Scientist: The starting design is a 92-residue minibinder against a secretion system C-terminal sorting domain-containing protein from unclassified Bacteroidota.

The target: MNKVLVCHNGHTICISNNALPAHLAHGDCIGSCQNINKSKQFNNKYFEKEINFNIQPNPAKNETNINFSIPDNDDVVLTVYNFMGQKVAELFNNYAISGEDYSVVFSLSNLSSGVYVVILKTSNVYEKRKLFIVK

The binder: DEFDLENGIFSVDYEDENDNLHSVEIPAEELKKVLEEQGIGSLEEAAEILSSRGVQKFKDDDEKLISFFPKKDNEKALAALKELAELIEAAQ

Predicted complex (target, then binder):
Amino acid sequence: MNKVLVCHNGHTICISNNALPAHLAHGDCIGSCQNINKSKQFNNKYFEKEINFNIQPNPAKNETNINFSIPDNDDVVLTVYNFMGQKVAELFNNYAISGEDYSVVFSLSNLSSGVYVVILKTSNVYEKRKLFIVK
Amino acid sequence: DEFDLENGIFSVDYEDENDNLHSVEIPAEELKKVLEEQGIGSLEEAAEILSSRGVQKFKDDDEKLISFFPKKDNEKALAALKELAELIEAAQ
Repeated sequence: MNKVLVCHNGHTICISNNALPAHLAHGDCIGSCQNINKSKQFNNKYFEKEINFNIQPNPAKNETNINFSIPDNDDVVLTVYNFMGQKVAELFNNYAISGEDYSVVFSLSNLSSGVYVVILKTSNVYEKRKLFIVK
Repeated sequence: DEFDLENGIFSVDYEDENDNLHSVEIPAEELKKVLEEQGIGSLEEAAEILSSRGVQKFKDDDEKLISFFPKKDNEKALAALKELAELIEAAQ
């Protein structure tokens, strides 16, 4: 089961990806309240949109966090494939806000040890990372 | 210039209609042979041609790997990568 961190009324909550549209309609922020507060970037000279995509821990045993931010508001699909190219998980498939920090908890309990490929994809972004599962 | 194209691995990546990831890997020296048979004289020329068709690349210096993949919803880029993957597989 895959979860997304949301800042709701100043409290970090962890919700399922299926509940995300209701929270966005309620006016909740995506990402932890701490990441939102810490993500301030002082830049007086021009606007910059930054991409961040990382997996921690990696290698991982029981679970890992997949963290991302995107440069433009867009639909994001975050997918995991095994070494044979078969999709084994879809961790995120929703609209995302540029500049916000997303963290998805990925449970590895149903996966074998091995090398997996994690892909973050939008209209203009393709990022690929290997995930090493070591049980 | 920060990646040695002649000693690396290239990957042609795309998703098929069943959402399976195809990732066709080929050493740089073998890719050069495939491209030469198509009239393309260098890896740099091939990268420019792919870029003009909407193919993007991801470079992993630690793995000495360059992945080519299509921009989302770009039919030209997807077609180019499927064709290249077929040429690579036919040559191997």

How does it sit?

Colleague: Its strands lie against the target's strands. Binder Asp13 hydrogen-bonds to target Tyr126 and forms a salt bridge with Lys128. Binder Leu21 rests on target Tyr81, Gly85 and Ile119, and bonds backbone to backbone with Gly85. These structures and all the binding effects are computed, and only experiments could confirm them.

Scientist: What happens when the binder takes phenylalanine 58 to aspartate and glutamate 63 to alanine?

Colleague: Predicted affinity decreases, so the start remains the baseline. Phe58 grazes target Glu127, Lys128 and Arg129, and Glu63 grazes Lys130. The candidate has no reliable pose. An acid near Glu127 might be repelled, but either mutation could be responsible.

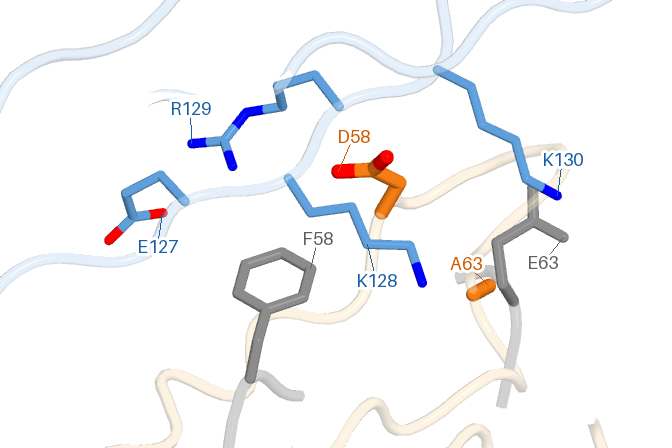
Phenylalanine 58 to aspartate and glutamate 63 to alanine near target Glu127 and Lys130, with old side chains gray, new ones orange and target residues blue. These views use one predicted model apiece and draw its polar contacts as dashes; the text counts only contacts that most of the models share.

Scientist: And glutamine 56 to asparagine?

Colleague: That is expected to hurt badly. Gln56 only brushes target Asn124, yet the shorter amide leaves no dependable pose. Reach may matter, though so faint a contact hardly explains the loss.

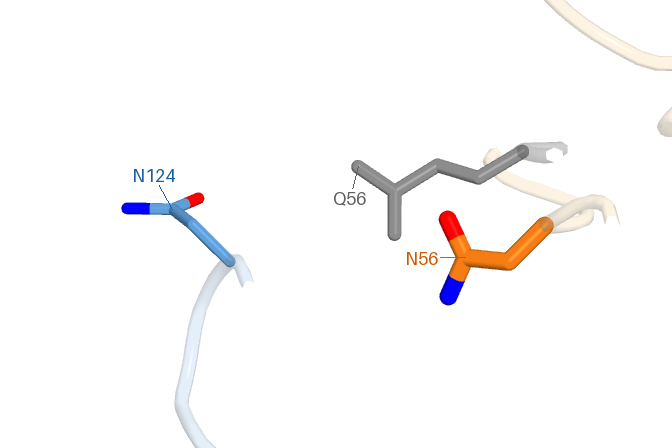
Glutamine 56 to asparagine beside target Asn124.

Scientist: What about phenylalanine 69 to tryptophan?

Colleague: It is predicted to be neutral, and the baseline stays. The larger ring keeps the contact with target Tyr126 and adds Lys121, while binder Phe58 and Ser67 also settle against Tyr126. Extra contact need not mean tighter predicted binding.

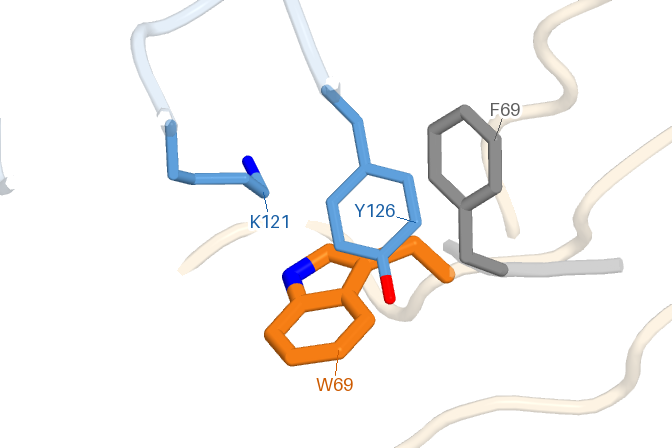
Phenylalanine 69 to tryptophan with target Lys121 and Tyr126.

Scientist: Glutamate 15 to tyrosine, together with asparagine 20 to methionine?

Colleague: The pair is predicted to be strongly deleterious. In the baseline, Glu15 hydrogen-bonds to target Tyr81 and Asn20 skims the Gly85 to Lys87 loop. With both enlarged, the placement becomes uncertain, and their effects can't be separated.

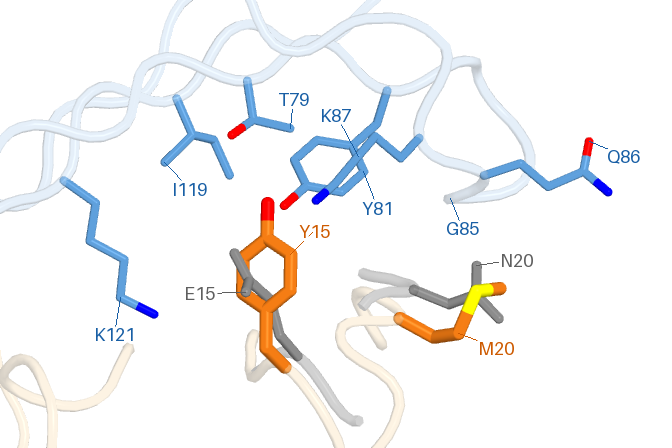
Glutamate 15 to tyrosine and asparagine 20 to methionine near target Tyr81 and Gln86.

Scientist: How does lysine 57 to leucine fare?

Colleague: Predicted affinity increases, making this the baseline. Lys57, on the binder's third strand, has no stable partner, whereas leucine nestles against target Phe42 and Phe47. Binder Phe58 also gains contact with target Tyr126. Covering aromatic rings with a nonpolar side chain probably explains the gain.

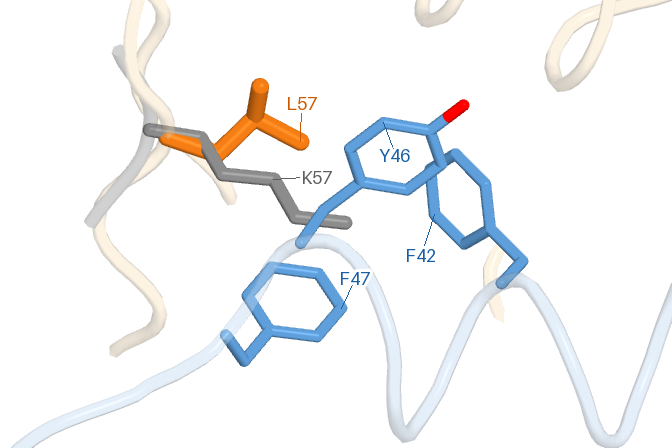
Lysine 57 to leucine by target Phe42, Tyr46 and Phe47.

Scientist: And aspartate 19 to tryptophan?

Colleague: Predicted affinity decreases sharply, and no convincing pose emerges. Asp19 lightly touches target Tyr81, Gly85 and Lys87, the last being its salt-bridge partner in the starting design. A bulky, uncharged ring may suit that positive neighbor poorly.

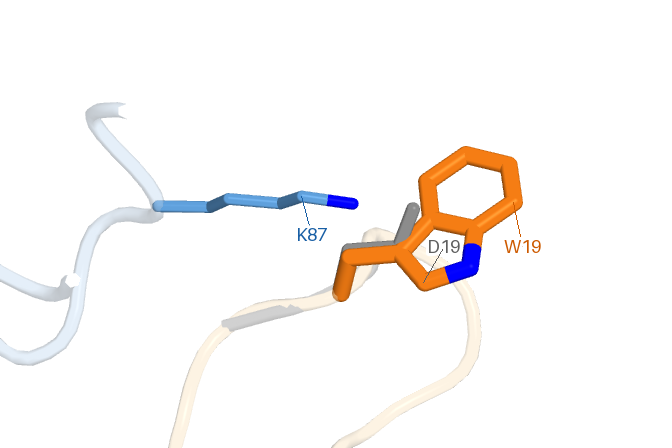
Aspartate 19 to tryptophan near target Lys87.

Scientist: Suppose we combine leucine 5 to methionine, serine 11 to alanine, aspartate 13 to lysine and leucine 21 to arginine?

Colleague: That is expected to hurt greatly, and the pose is unresolved. Leu5 lies on target Phe42, and Ser11 grazes Lys128. Lysine at 13 would face that same positive Lys128, and arginine at 21 would bring charge to the largely nonpolar patch around target Ile119. Both are plausible causes, but neither is isolated.

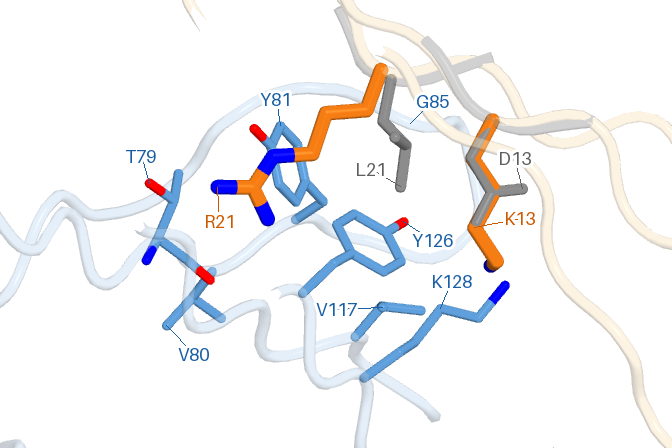
Leucine 21 to arginine and aspartate 13 to lysine near target Tyr81, Tyr126 and Lys128.

Scientist: What of leucine 57 to threonine with lysine 71 to glutamine?

Colleague: They are predicted to be deleterious. The smaller, more polar threonine meets target Tyr46 instead of Phe42 and Phe47, and position 71 loses its faint touch on target Ser123 and Asn124. The binder shifts, and its Glu63 loses a salt bridge to target Lys130. Poorer cover of the rings may contribute.

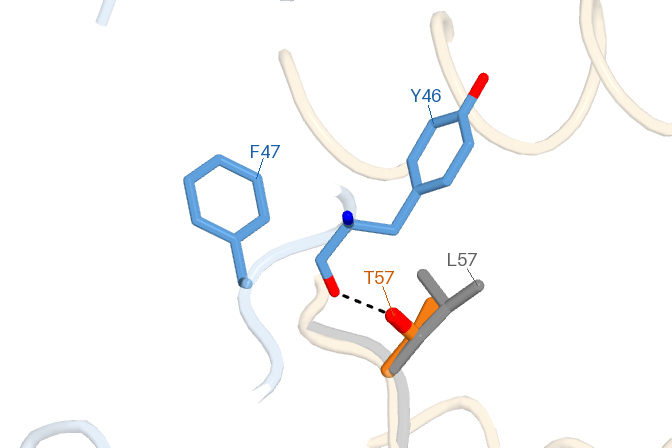
Leucine 57 to threonine beside target Tyr46 and Phe47.

Scientist: Serine 11 to asparagine, plus leucine 57 to methionine?

Colleague: Predicted affinity decreases. Asn11, like the serine, only brushes target Lys128, and Met57 keeps target Phe42 but not Phe47. The pose moves, and binder Ser67 loses its hydrogen bond to Lys128. Either mutation could drive that shift.

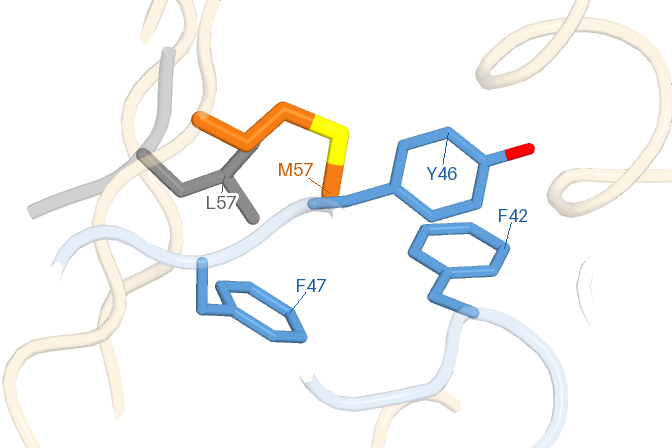
Leucine 57 to methionine near target Phe42, Tyr46 and Phe47.

Scientist: How about asparagine 20 to phenylalanine and serine 42 to glutamine?

Colleague: This candidate is expected to hurt. Phe20 presses on target Gly85 and Gln86, which asparagine only skims, while binder position 42 has no lasting contact either way. However, binder Leu21 loses its packing against Gly85, and Ser67 its bond to target Lys128. The new contact may come at the expense of established ones.

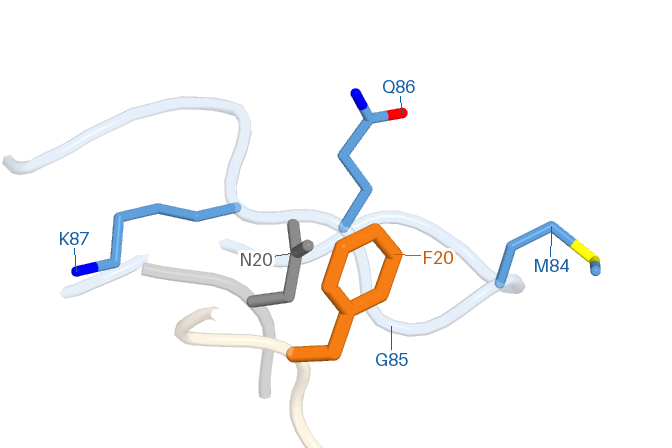
Asparagine 20 to phenylalanine along the target loop from Met84 to Lys87.

Scientist: And serine 23 to methionine with leucine 57 to methionine?

Colleague: Together they are predicted to be beneficial, and both enter the baseline. Ser23 hardly reaches target Lys128, but methionine lies against it and Val117, plausibly using the lysine's hydrocarbon stem. Met57 now spans target Phe42, Tyr46 and Phe47. It also appears in the preceding candidate, so its fit seems to depend on the accompanying mutation.

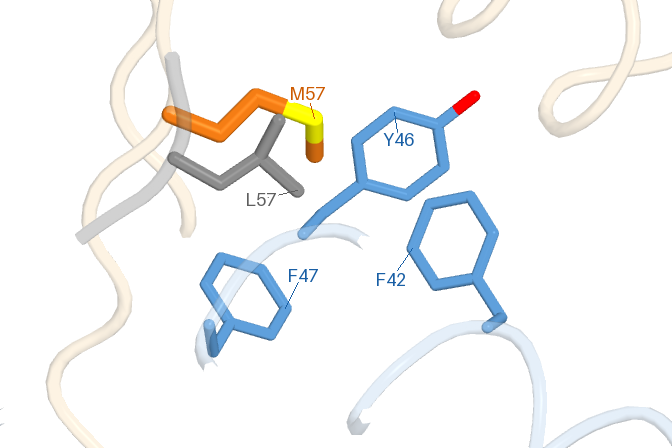
Leucine 57 to methionine with target Phe42, Tyr46 and Phe47.

Scientist: What about aspartate 13 to asparagine with methionine 57 to leucine?

Colleague: A large decrease in affinity is predicted, with no trustworthy pose. The mutations remove the charge that pairs with target Lys128 and alter the side chain on the aromatic cluster. Leucine serves well in an earlier baseline, so suspicion leans toward position 13.

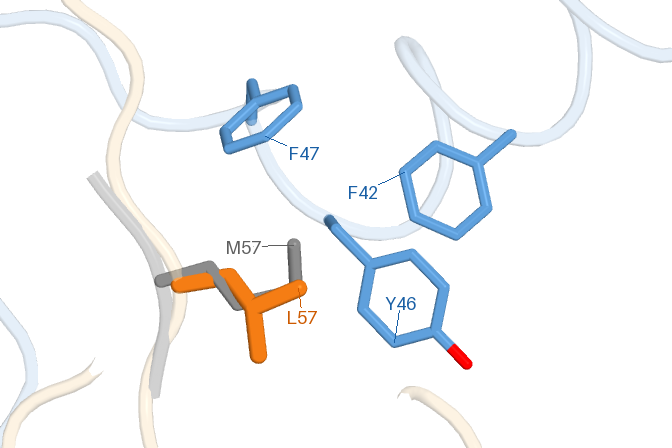
Methionine 57 to leucine against target Phe42, Tyr46 and Phe47.

Scientist: Take aspartate 13 to leucine, methionine 23 to tyrosine, alanine 47 to methionine and proline 70 to alanine.

Colleague: The set is predicted to be highly deleterious, and the binder finds no clear position. Leucine cannot make Asp13's polar bonds. Larger side chains might also crowd Met23's place by target Val117, or binder Ala47's against target Phe42 and Tyr46. Pro70 has no regular partner. No single cause is established.

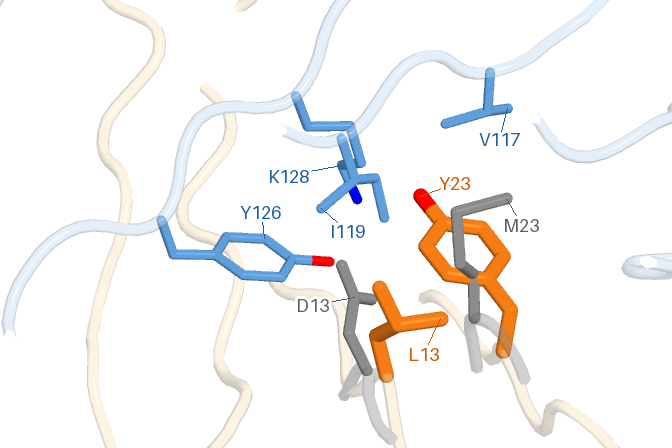
Methionine 23 to tyrosine and aspartate 13 to leucine near target Val117, Tyr126 and Lys128.

Scientist: And asparagine 20 to phenylalanine, leucine 21 to phenylalanine, arginine 53 to serine and serine 67 to proline?

Colleague: Predicted affinity decreases steeply, without a credible pose. Adjacent rings may crowd the area around target Gly85, where Leu21 fits. Proline lacks Ser67's hydroxyl for bonding to target Lys128 and could distort the strand. Arg53 makes no persistent contact. Any of these mutations may contribute.

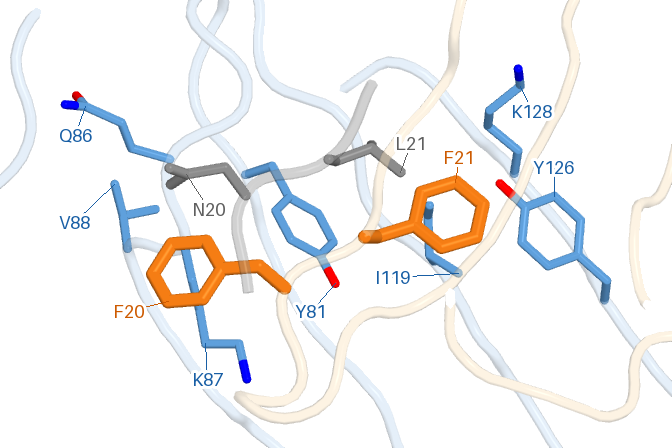
Leucine 21 to phenylalanine and asparagine 20 to phenylalanine near target Tyr81, Gln86 and Ile119.

Scientist: What does aspartate 13 to asparagine do alone?

Colleague: It is expected to hurt severely. Asn13 hydrogen-bonds to target Lys128, but the salt bridge and the Tyr126 contacts vanish, and binder Met23 lifts off Lys128. New contacts from binder Ser11, Glu25 and Glu48 don't compensate. Since the two side chains are similar in size, the negative charge is probably what matters.

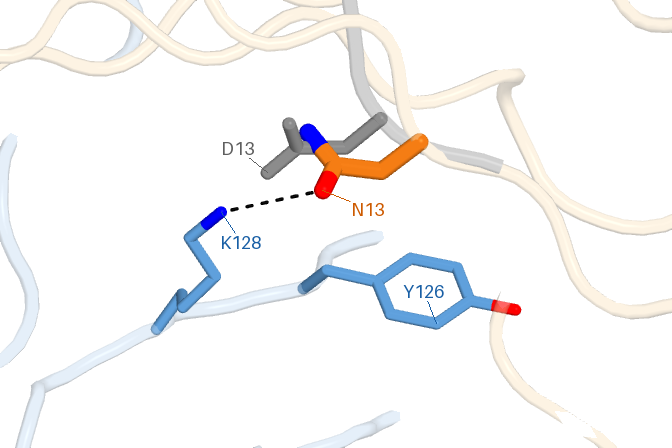
Aspartate 13 to asparagine with target Tyr126 and Lys128.

Scientist: What about glutamate 15 to isoleucine, aspartate 19 to glutamate, phenylalanine 58 to glutamine and aspartate 61 to lysine?

Colleague: These are expected to help, and all join the baseline. Ile15 gives up the hydrogen bond to target Tyr81, but the longer Glu19 forms a salt bridge with target Lys87. Gln58 drops the contact with target Lys128, keeps Tyr126 and Glu127, and hydrogen-bonds to the latter. Lys61 pairs with target Glu50, where aspartate has no steady partner. Binder Ser11 also bonds to Lys128, and Leu21 reaches target Val117. Better polar matching is a likely reason, though no mutation can be credited individually.

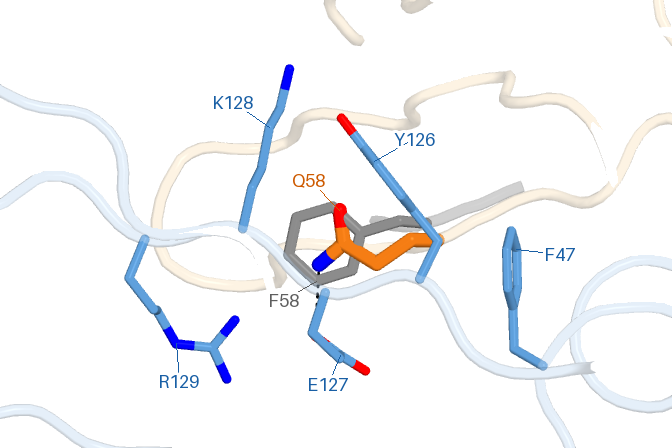
Phenylalanine 58 to glutamine near target Tyr126, Glu127 and Lys128.

Scientist: Which design is best overall?

Colleague: That last candidate, which has a confidently modelled interface and far higher predicted affinity than the start. It carries Ile15, Glu19, Met23, Met57, Gln58 and Lys61.

Its sequence: DEFDLENGIFSVDYIDENENLHMVEIPAEELKKVLEEQGIGSLEEAAEILSSRGVQMQKDKDEKLISFFPKKDNEKALAALKELAELIEAAQ

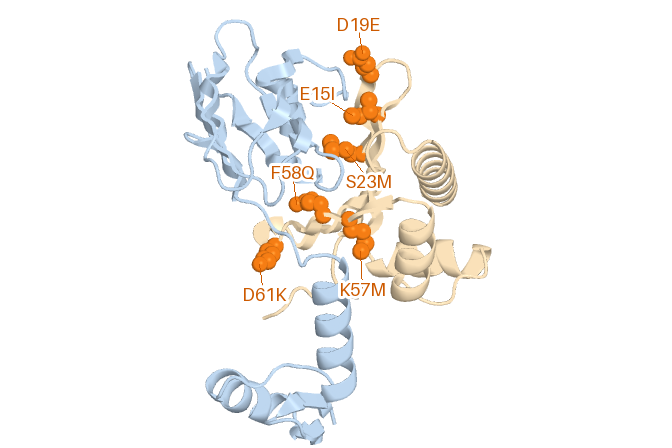
The final complex, with the target pale blue, the binder pale orange and side chains that differ from the start as orange spheres.

Scientist: So what does this target want from a binder?

Colleague: The predictions favor aspartate at binder position 13, engaging target Tyr126 and Lys128, with serines at 11 and 67 also bonding to that lysine. They favor nonpolar cover in two places: leucine or methionine at 57 over the target's Phe42 and Phe47, and Leu21 with Met23 over its Val117 and Ile119 patch. An aromatic at 69 suits target Tyr126, and Gln56 suits Asn124. The best design also offers an acid at 19 to target Lys87, an amide at 58 to Glu127 and a base at 61 to Glu50.

The clearest things to avoid are neutralizing binder Asp13, shortening Gln56 and placing tryptophan at 19. Bulky replacements at 20 and 21 also fare poorly in the predictions, though that evidence comes only from combined mutations.